Designing a minibinder against a bacterial pyridoxal-phosphate dependent enzyme

The surface this binder covers consists of two largely hydrophobic beta strands, the loops around them and parts of the neighbouring helices. The target is a bacterial pyridoxal-phosphate dependent enzyme, possibly a single domain of it, and the binder has 63 residues. All structures and outcomes here are computed, and none has been tested experimentally.

Target sequence: MRFVCSHCGHLEEATTRKYRCDCGGLWKLDFKPPVFDPALIDRHEWSIFRYRAFLPLEDDGGTGRIDAGQAGSSEAATGRTASGASWRSVSLGEGLTPIIRLYDDVLLKMDYCMPTLSFKDRGAAVLIAHCKAIGIDSVIQDSSGNAGNSIAAYSARAGIRCEIFVPEGTSPAKIAMIRAHGAQVTIVPGSRDHCAEVCRENVEQEHAYYASHVYNPFFYEGTKTYLYEVWEQLGRIPAHLFLPLGNGTLFLGVMKV

Starting binder: MDFSIIHLSRNPDGSFTARIPHITDDGVTEEYRDFSADDDDDEDDVQREIIEELDGDVLILVS

Predicted structure:
Amino acid sequence: MRFVCSHCGHLEEATTRKYRCDCGGLWKLDFKPPVFDPALIDRHEWSIFRYRAFLPLEDDGGTGRIDAGQAGSSEAATGRTASGASWRSVSLGEGLTPIIRLYDDVLLKMDYCMPTLSFKDRGAAVLIAHCKAIGIDSVIQDSSGNAGNSIAAYSARAGIRCEIFVPEGTSPAKIAMIRAHGAQVTIVPGSRDHCAEVCRENVEQEHAYYASHVYNPFFYEGTKTYLYEVWEQLGRIPAHLFLPLGNGTLFLGVMKV
Amino acid sequence: MDFSIIHLSRNPDGSFTARIPHITDDGVTEEYRDFSADDDDDEDDVQREIIEELDGDVLILVS
Repeated sequence: MRFVCSHCGHLEEATTRKYRCDCGGLWKLDFKPPVFDPALIDRHEWSIFRYRAFLPLEDDGGTGRIDAGQAGSSEAATGRTASGASWRSVSLGEGLTPIIRLYDDVLLKMDYCMPTLSFKDRGAAVLIAHCKAIGIDSVIQDSSGNAGNSIAAYSARAGIRCEIFVPEGTSPAKIAMIRAHGAQVTIVPGSRDHCAEVCRENVEQEHAYYASHVYNPFFYEGTKTYLYEVWEQLGRIPAHLFLPLGNGTLFLGVMKV
Repeated sequence: MDFSIIHLSRNPDGSFTARIPHITDDGVTEEYRDFSADDDDDEDDVQREIIEELDGDVLILVS
């Protein structure tokens, strides 16, 4: 499985620690899931990994990936992937969030009903599962919000060390929440943009893995499970999906379906 | 699957911007509609105004 640079088309193995192309372009994942087929849903799995047939998951032993067509088989779940089933040791039971009718033909998807109370758990679960599968033991992230909190929680679940960079002035409650997962918090003077720059420089200097909800395609692959889940719960997709957020990662994940 | 995705963003000044796709025979175009942050408009009012213009069912992500 490979990354493709969205700017220059350069190919890189998805096991790379580079968070973007050398040209500065963003990674896309060269992953072609099977056409959506409800028969490929693992109905015995009570997390977003019920959709793992459509996710870019890899084994960590060099035995190859679980193919999308094998994701629902007991042999794929128990056989050659027992030691390399990284998603199983990373999942916190995220997803399967309620849909309730508000009125008439308006529905609410209660996607904050997650282990860390955030939609971001969909992305973090898949990204950290990838990190585990490729042998990453330390991650760095630059979010004082839901993405950083989620990455910290999933890193702790996976036994991966986590450092979160936050700008000076971040609320003590947000910092305390991140630390409660066992993550290290580094406070950076200045703006949020400067904090992100310092974080990226630290990633490059320390050769750490940048578990970024902005740069890493595996995060977006996780957020796309929202749409599979809506289809499974309703048997169709509503005519309009209303995303009331200033966050492009949800939108990007949905568009990849 | 033919569906539209409506994205509502809160701006730093408290105003809102909605990205509303329009599917036509010529393809998909996007409208960006701004809403002021005055005392009478909140996120729920903005959402309701947009939803009332839509044909078909709506699912709102609560994240």

Below, residues numbered up to 63 belong to the binder, and higher numbers to the target. The binder's first strand forms backbone hydrogen bonds along target residues 239 to 245. Its last strand lies between the two target strands and pairs with both, while its helix rests against Phe242. Each round alters the current lead, initially this starting design, and is compared with it.

Round 1 is F3I+L54M+D57S. Binder Phe3 lies against target Leu227, Ile237, Ala239 and Leu241, Leu54 touches His240, and Asp57 forms a salt bridge with Arg236. The variant is a much poorer predicted binder. It has no reliable placement on the target. Serine cannot keep the salt bridge, which may matter, but the three changes cannot be separated.

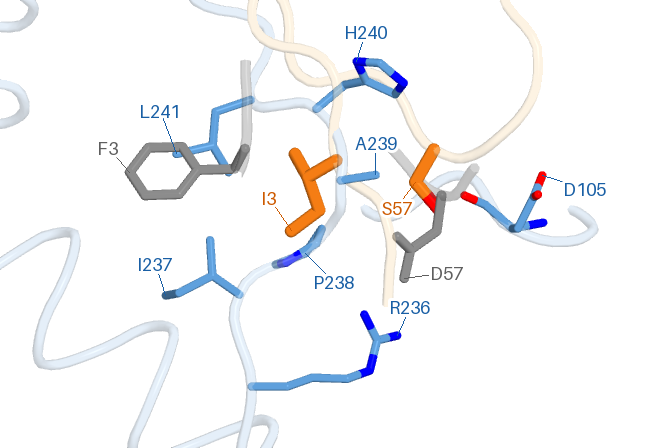
D57S and F3I, overlaid on the earlier pose near Arg236 and Ile237, with old side chains gray, new ones orange and target residues blue. Dashes in these pictures mark polar contacts in a single prediction; only those that persist from model to model count as bonds in the text.

Round 2 tries Q47Y+G56N. Gln47 rests on target Phe242, and Gly56 only grazes Ala239 and His240. The pair is predicted to be very damaging. Tyr47 still meets Phe242 and Asn56 reaches Asp105, but backbone hydrogen bonds from Leu8 to Leu243 and from Asp55 to His240 disappear. The loop may need glycine's flexibility.

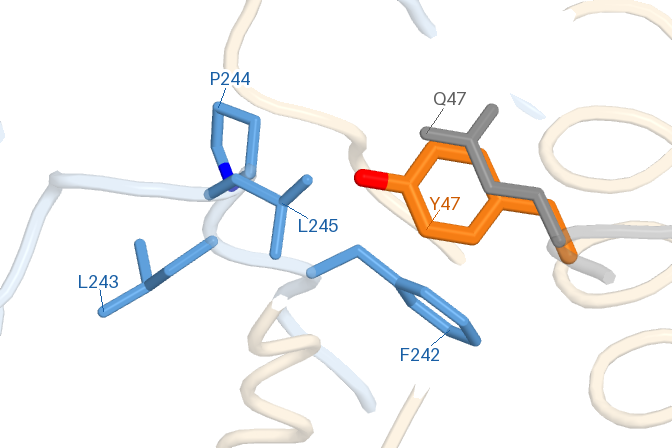
Q47Y beside target Phe242 and Leu243.

Round 3 makes R19N+D57F. Arg19 brushes target Phe251, while Asp57 pairs with Arg236 and hydrogen-bonds to the backbone of Ala239. This is a far poorer predicted binder, and its position is uncertain. Both replacements of Asp57 remove the charge, which suggests that the carboxylate helps anchor this loop, although neither comes alone.

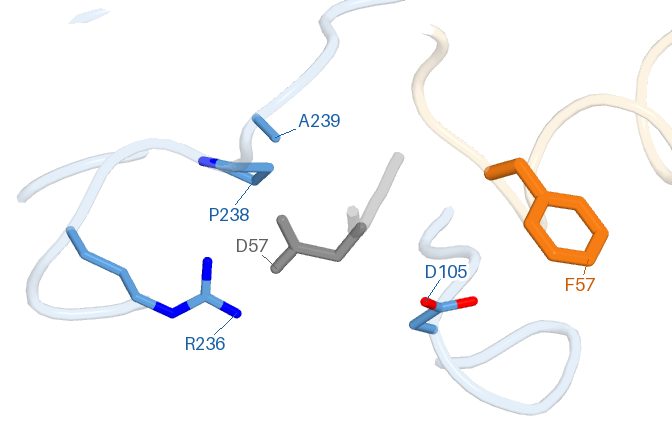
D57F, overlaid on the earlier pose near target Asp105 and Arg236.

Round 4 brings F3Y+I5L+L61Q. Phe3 occupies the patch around target Ile237, Ile5 touches Leu241, Leu243 and Val254, and Leu61 contacts Phe119, Tyr226 and Leu250, among others. The set is predicted to be advantageous and becomes the current lead. Tyr3 keeps the same neighbours, and Leu5 extends to Phe251 and Met255. Gln61 gives up Phe119 but hydrogen-bonds to Asn247. Wider hydrophobic coverage and an amide in a partly polar pocket could both contribute.

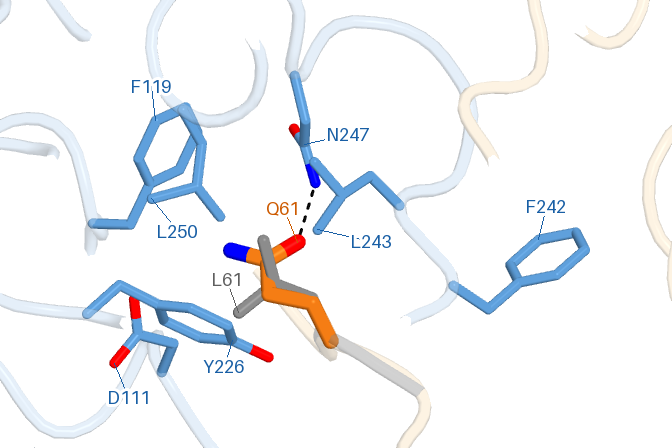
L61Q among target Asp111, Tyr226, Asn247 and Leu250.

Round 5 tests H7R+R10W+I60V. His7 touches target Leu243 and Phe251, Arg10 skims Leu245, and Ile60 lies against Val106, Leu108 and Phe242. The result is a poorer predicted binder. Trp10 settles against Leu245 and Val60 trades Val106 for Pro244, but Arg7 hardly reaches the target, and Leu8 loses its backbone bond to Leu243. A charged side chain at position 7 may suit this hydrophobic patch badly.

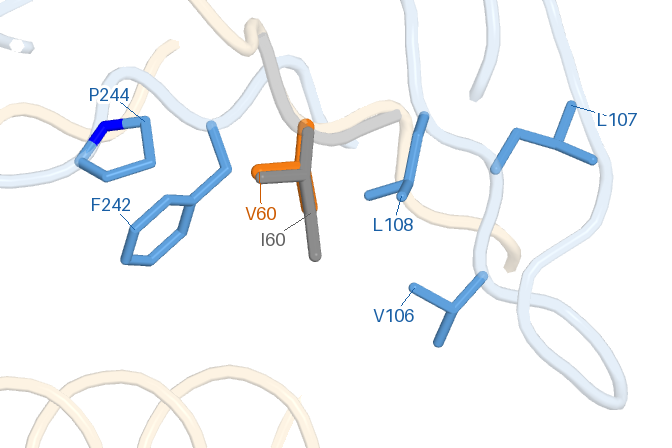
I60V near target Val106, Leu108 and Phe242.

Round 6 is L8E+L59Q+Q61R. Leu8 touches target Phe242, Leu59 is surrounded by residues including Ile99, Leu107, Val230 and Leu241, and Gln61 bonds to Asn247. These changes are predicted to be severely damaging, and no dependable complex emerges. Burying polar or charged groups costs them their contact with water, which is a likely explanation.

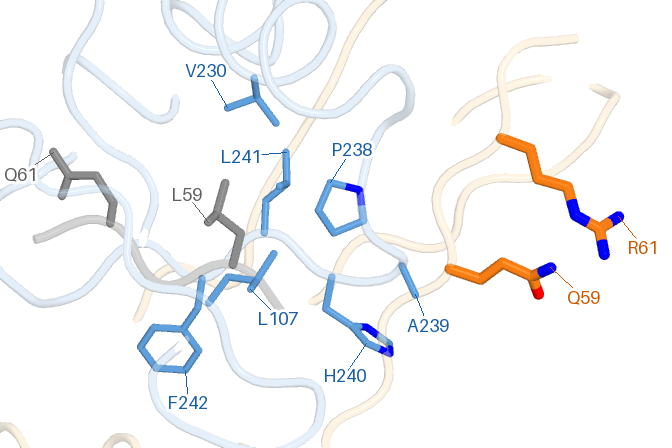
L59Q and Q61R, overlaid on the earlier pose near target Leu107, Val230 and Leu241.

Round 7 combines R10Y+V58K+I60L. Arg10 lies at the edge of target Leu245, while Val58 and Ile60 pair with the backbone around Leu107 and both touch Val106. The variant is a much poorer predicted binder, with no clear binding position. Valine and isoleucine branch at the beta carbon and favor strands, so losing both may loosen the pairing.

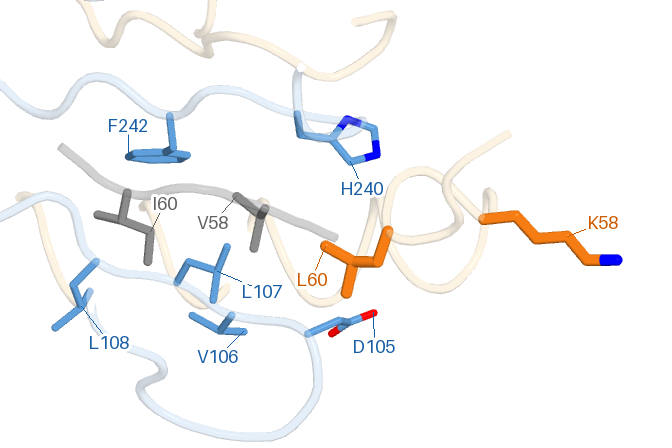
I60L and V58K, overlaid on the earlier pose near target Val106, Leu108 and His240.

Round 8 makes S4T+I60V+V62A. Ser4 hydrogen-bonds to target His240, Ile60 touches Val106, Leu108 and Phe242, and Val62 meets Leu108, Met110 and Tyr112. This is a better predicted binder, and it takes over as the current lead. Thr4 keeps the His240 bond and adds a strand-favoring branch. Val60 and Ala62 release Val106 and Met110 respectively but keep their backbone bonds, and Gln61 gains a hydrogen bond to Asp111. Smaller side chains may let the strand sit more comfortably, though I60V also appears in round 5 and cannot be credited alone.

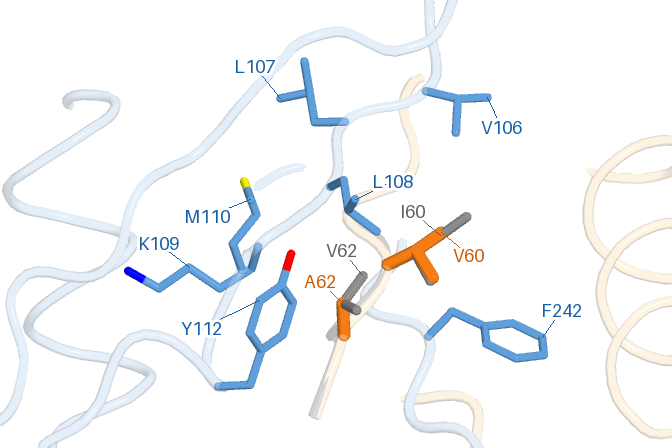
V62A and I60V near target Leu108, Met110 and Tyr112.

Round 9 tries H7L+S63G. His7 now touches only target Phe251, and Ser63 contacts Phe119 and hydrogen-bonds to Asn247. The pair is predicted to be strongly damaging. Leu7 spreads over Leu243, Asn247, Gly248 and Phe251, and Gly63 makes a backbone bond with Phe119. However, the bonds from Ser63 to Asn247 and from Thr4 to His240 are gone, and these losses may outweigh the added contact.

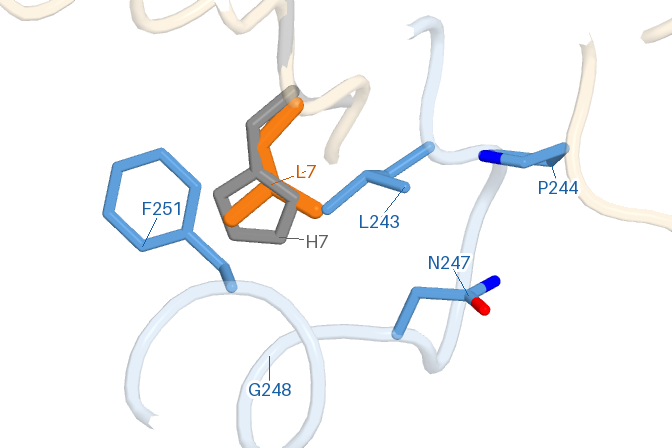
H7L near target Leu243, Asn247, Gly248 and Phe251.

Round 10 is Y3V+L59F. Tyr3 covers target Leu227, Ile237 and Leu241, and Leu59 fills the pocket between Leu107 and Leu241. The outcome is a far poorer predicted binder that cannot be placed with confidence. Valine may be too small for the first site, or phenylalanine too bulky for the second.

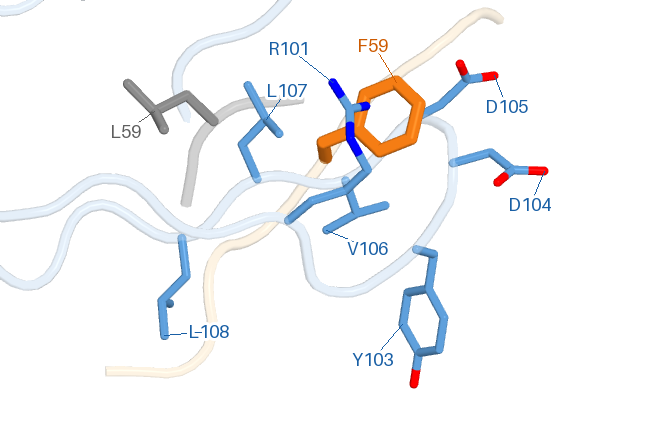
L59F, overlaid on the earlier pose near target Asp105, Val106 and Leu107.

Round 11 tests N11D+P21N. Neither Asn11 nor Pro21 has a lasting contact with the target. The changes are predicted to be tolerated, with little difference either way, and the current lead stays. Asp11 remains clear of the target, while Asn21 and Val28 reach Met255. Lost contacts with Leu227 and Leu245 may offset those gains.

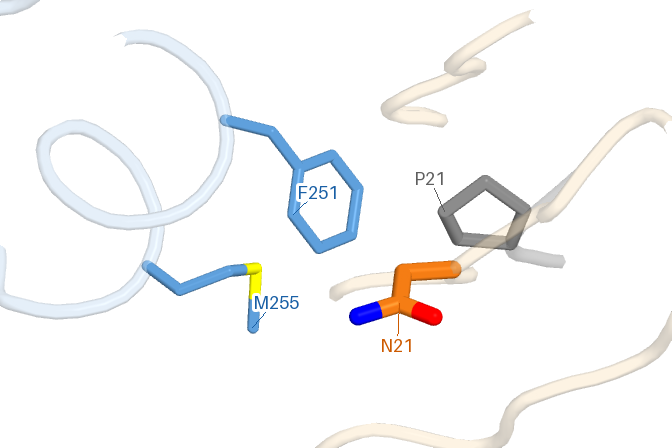
P21N near target Phe251 and Met255, with the old binder overlaid on the new pose.

Round 12 makes H7L+R33L+S63G. His7 touches target Phe251, Ser63 bonds to Asn247, and Arg33 has no regular partner on the target. The set is predicted to be very damaging. Leu33 stays out of the interface, Leu7 broadens its contacts, and the hydrogen bonds lost in round 9 are lost again, perhaps with the same effect.

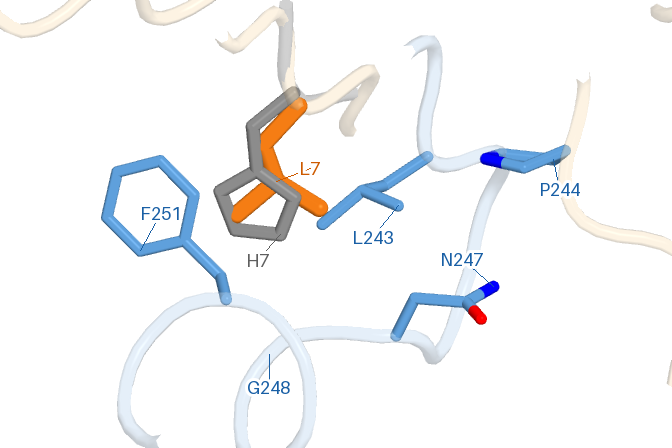
H7L beside target Leu243, Asn247 and Phe251.

Round 13 pairs H7L+S9T, replacing the histidine beside target Phe251 and a serine that grazes Leu245. This is a much poorer predicted binder. Leu7 reaches Leu243 and Asn247, Thr9 adds no contact, and Thr4 again loses His240. Ser63 is unchanged, so S63G cannot explain all the setbacks involving Leu7.

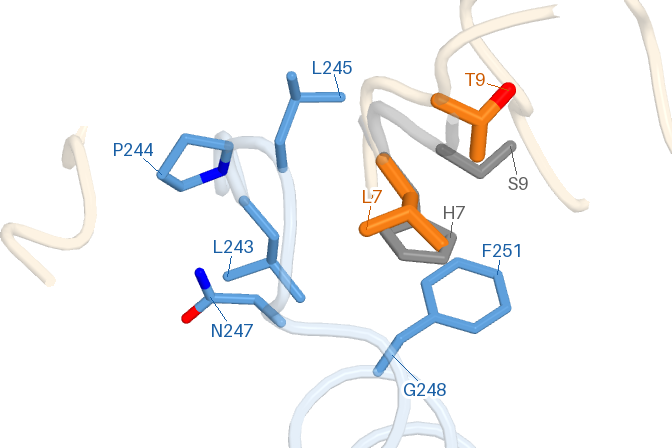
H7L and S9T near target Leu243, Leu245 and Phe251.

Round 14 combines H7L+S9T+S63G, at residues that meet target Phe251, Leu245 and Asn247 respectively. Together they are predicted to be severely damaging. Leu7 covers its wider patch and Gly63 bonds to the backbone of Phe119, while the link between Thr4 and His240 is once more absent. That recurring loss hints at a small shift of the first strand.

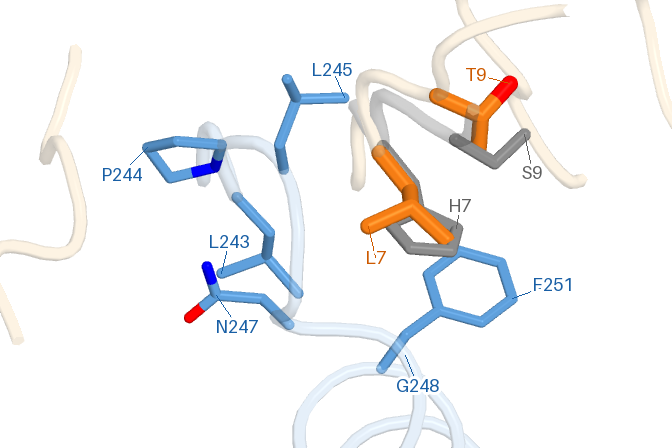
H7L and S9T beside target Leu245, Asn247 and Phe251.

Round 15 is R10K+I51S+V58F. Arg10 lies against target Leu245, Ile51 against Phe242, and Val58 against His240. The variant is a far poorer predicted binder, with no trustworthy placement. Serine removes hydrophobic bulk from the helix, and position 58 again loses its compact, branched side chain. Either could be responsible.

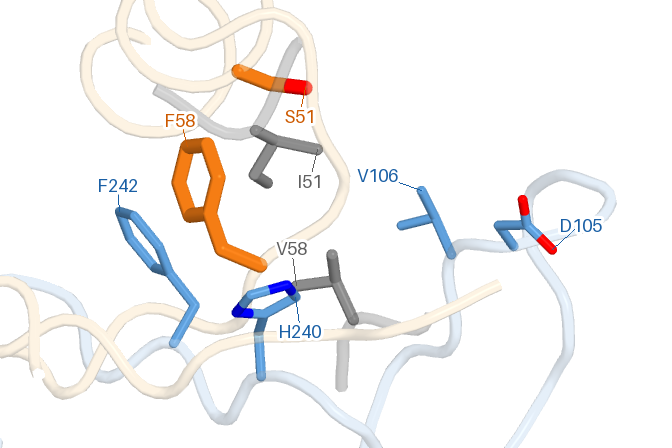
V58F and I51S, overlaid on the earlier pose near target His240 and Phe242.

Round 16 tries Y3F+L5I+N11D. Tyr3 sits by target Ile237, Leu5 stretches from Leu241 to Met255, and Asn11 has no steady partner. The result is a poorer predicted binder. Phe3 keeps the aromatic contacts and adds Ala239, but Ile5 loses Leu241 and Met255. Since Asp11 stays off the target and belongs to a tolerated pair in round 11, the likelier cause is the return to the starting residues at 3 and 5.

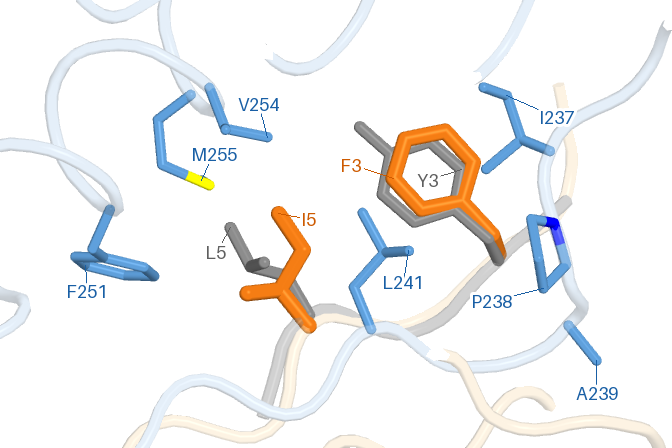
Y3F and L5I near target Ile237, Leu241 and Met255.

Round 17 makes H7L+P21N. His7 touches target Phe251, and Pro21 has no steady contact. The pair is predicted to be advantageous and becomes the current lead. Leu7 covers Leu243, Asn247, Gly248 and Phe251, while Asn21 meets Phe251 and Met255. This time Thr4 keeps its bond to His240. Each change has appeared before without benefit, so they may cooperate, with Asn21 letting the sheet accommodate leucine.

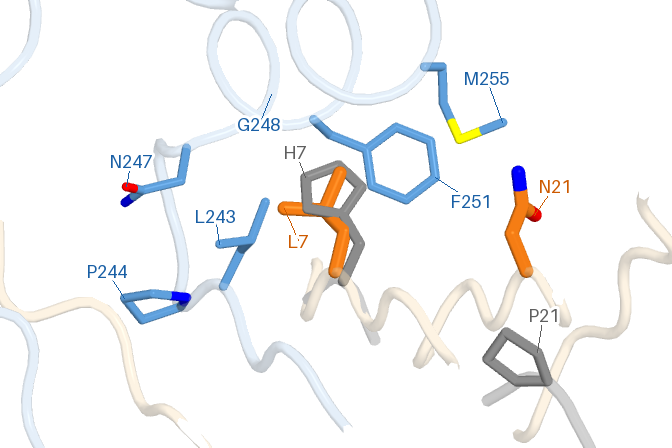
H7L and P21N near target Leu243, Phe251 and Met255.

Round 18 tests L8V+L54R+Q61N. Leu8 contacts target Phe242, Pro244 and Leu245, Leu54 touches His240, and Gln61 bonds to Asp111. The set is predicted to be very damaging. Arg54 gains a salt bridge with Asp105, but Val8 loses steady contact, and Asn61 no longer reaches Asp111, Leu243 or Leu250. The side chains at 8 and 61 may simply be too short.

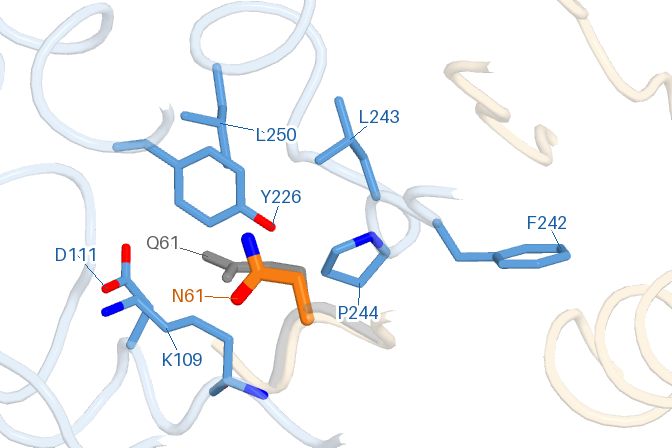
Q61N near target Asp111, Tyr226 and Pro244.

The best design is the one from round 17, carrying F3Y+S4T+I5L+H7L+P21N+I60V+L61Q+V62A. It is a far better predicted binder than the start, and its interface is modelled with confidence.

Final binder: MDYTLILLSRNPDGSFTARINHITDDGVTEEYRDFSADDDDDEDDVQREIIEELDGDVLVQAS

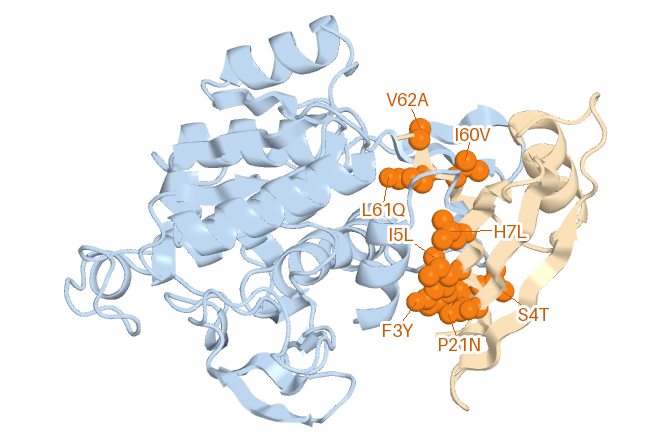
The whole final complex, with the target pale blue, the binder pale orange and the side chains that differ from the start as orange spheres.

Against this target, the predictions favor a binder that preserves backbone pairing along both strands, with the caveat that every round changes several residues. On the first strand they favor an aromatic residue at 3 against Ile237, a small hydroxyl side chain at 4 for His240, and leucines at 5 and 8. Leucine at 7, facing Phe251, is favored only alongside Asn21. Near the other end, they favor Asp57 opposite Arg236, valines at 58 and 60, leucine in the hydrophobic pocket at 59, glutamine at 61 reaching Asp111, alanine at 62, and Ser63 bonded to Asn247.

The predictions argue against removing the charge at 57, putting polar or bulky side chains at 58 and 59, and shortening those at 8 and 61. They also discourage gaining hydrophobic contact at the expense of the hydrogen bonds that hold the strands in place.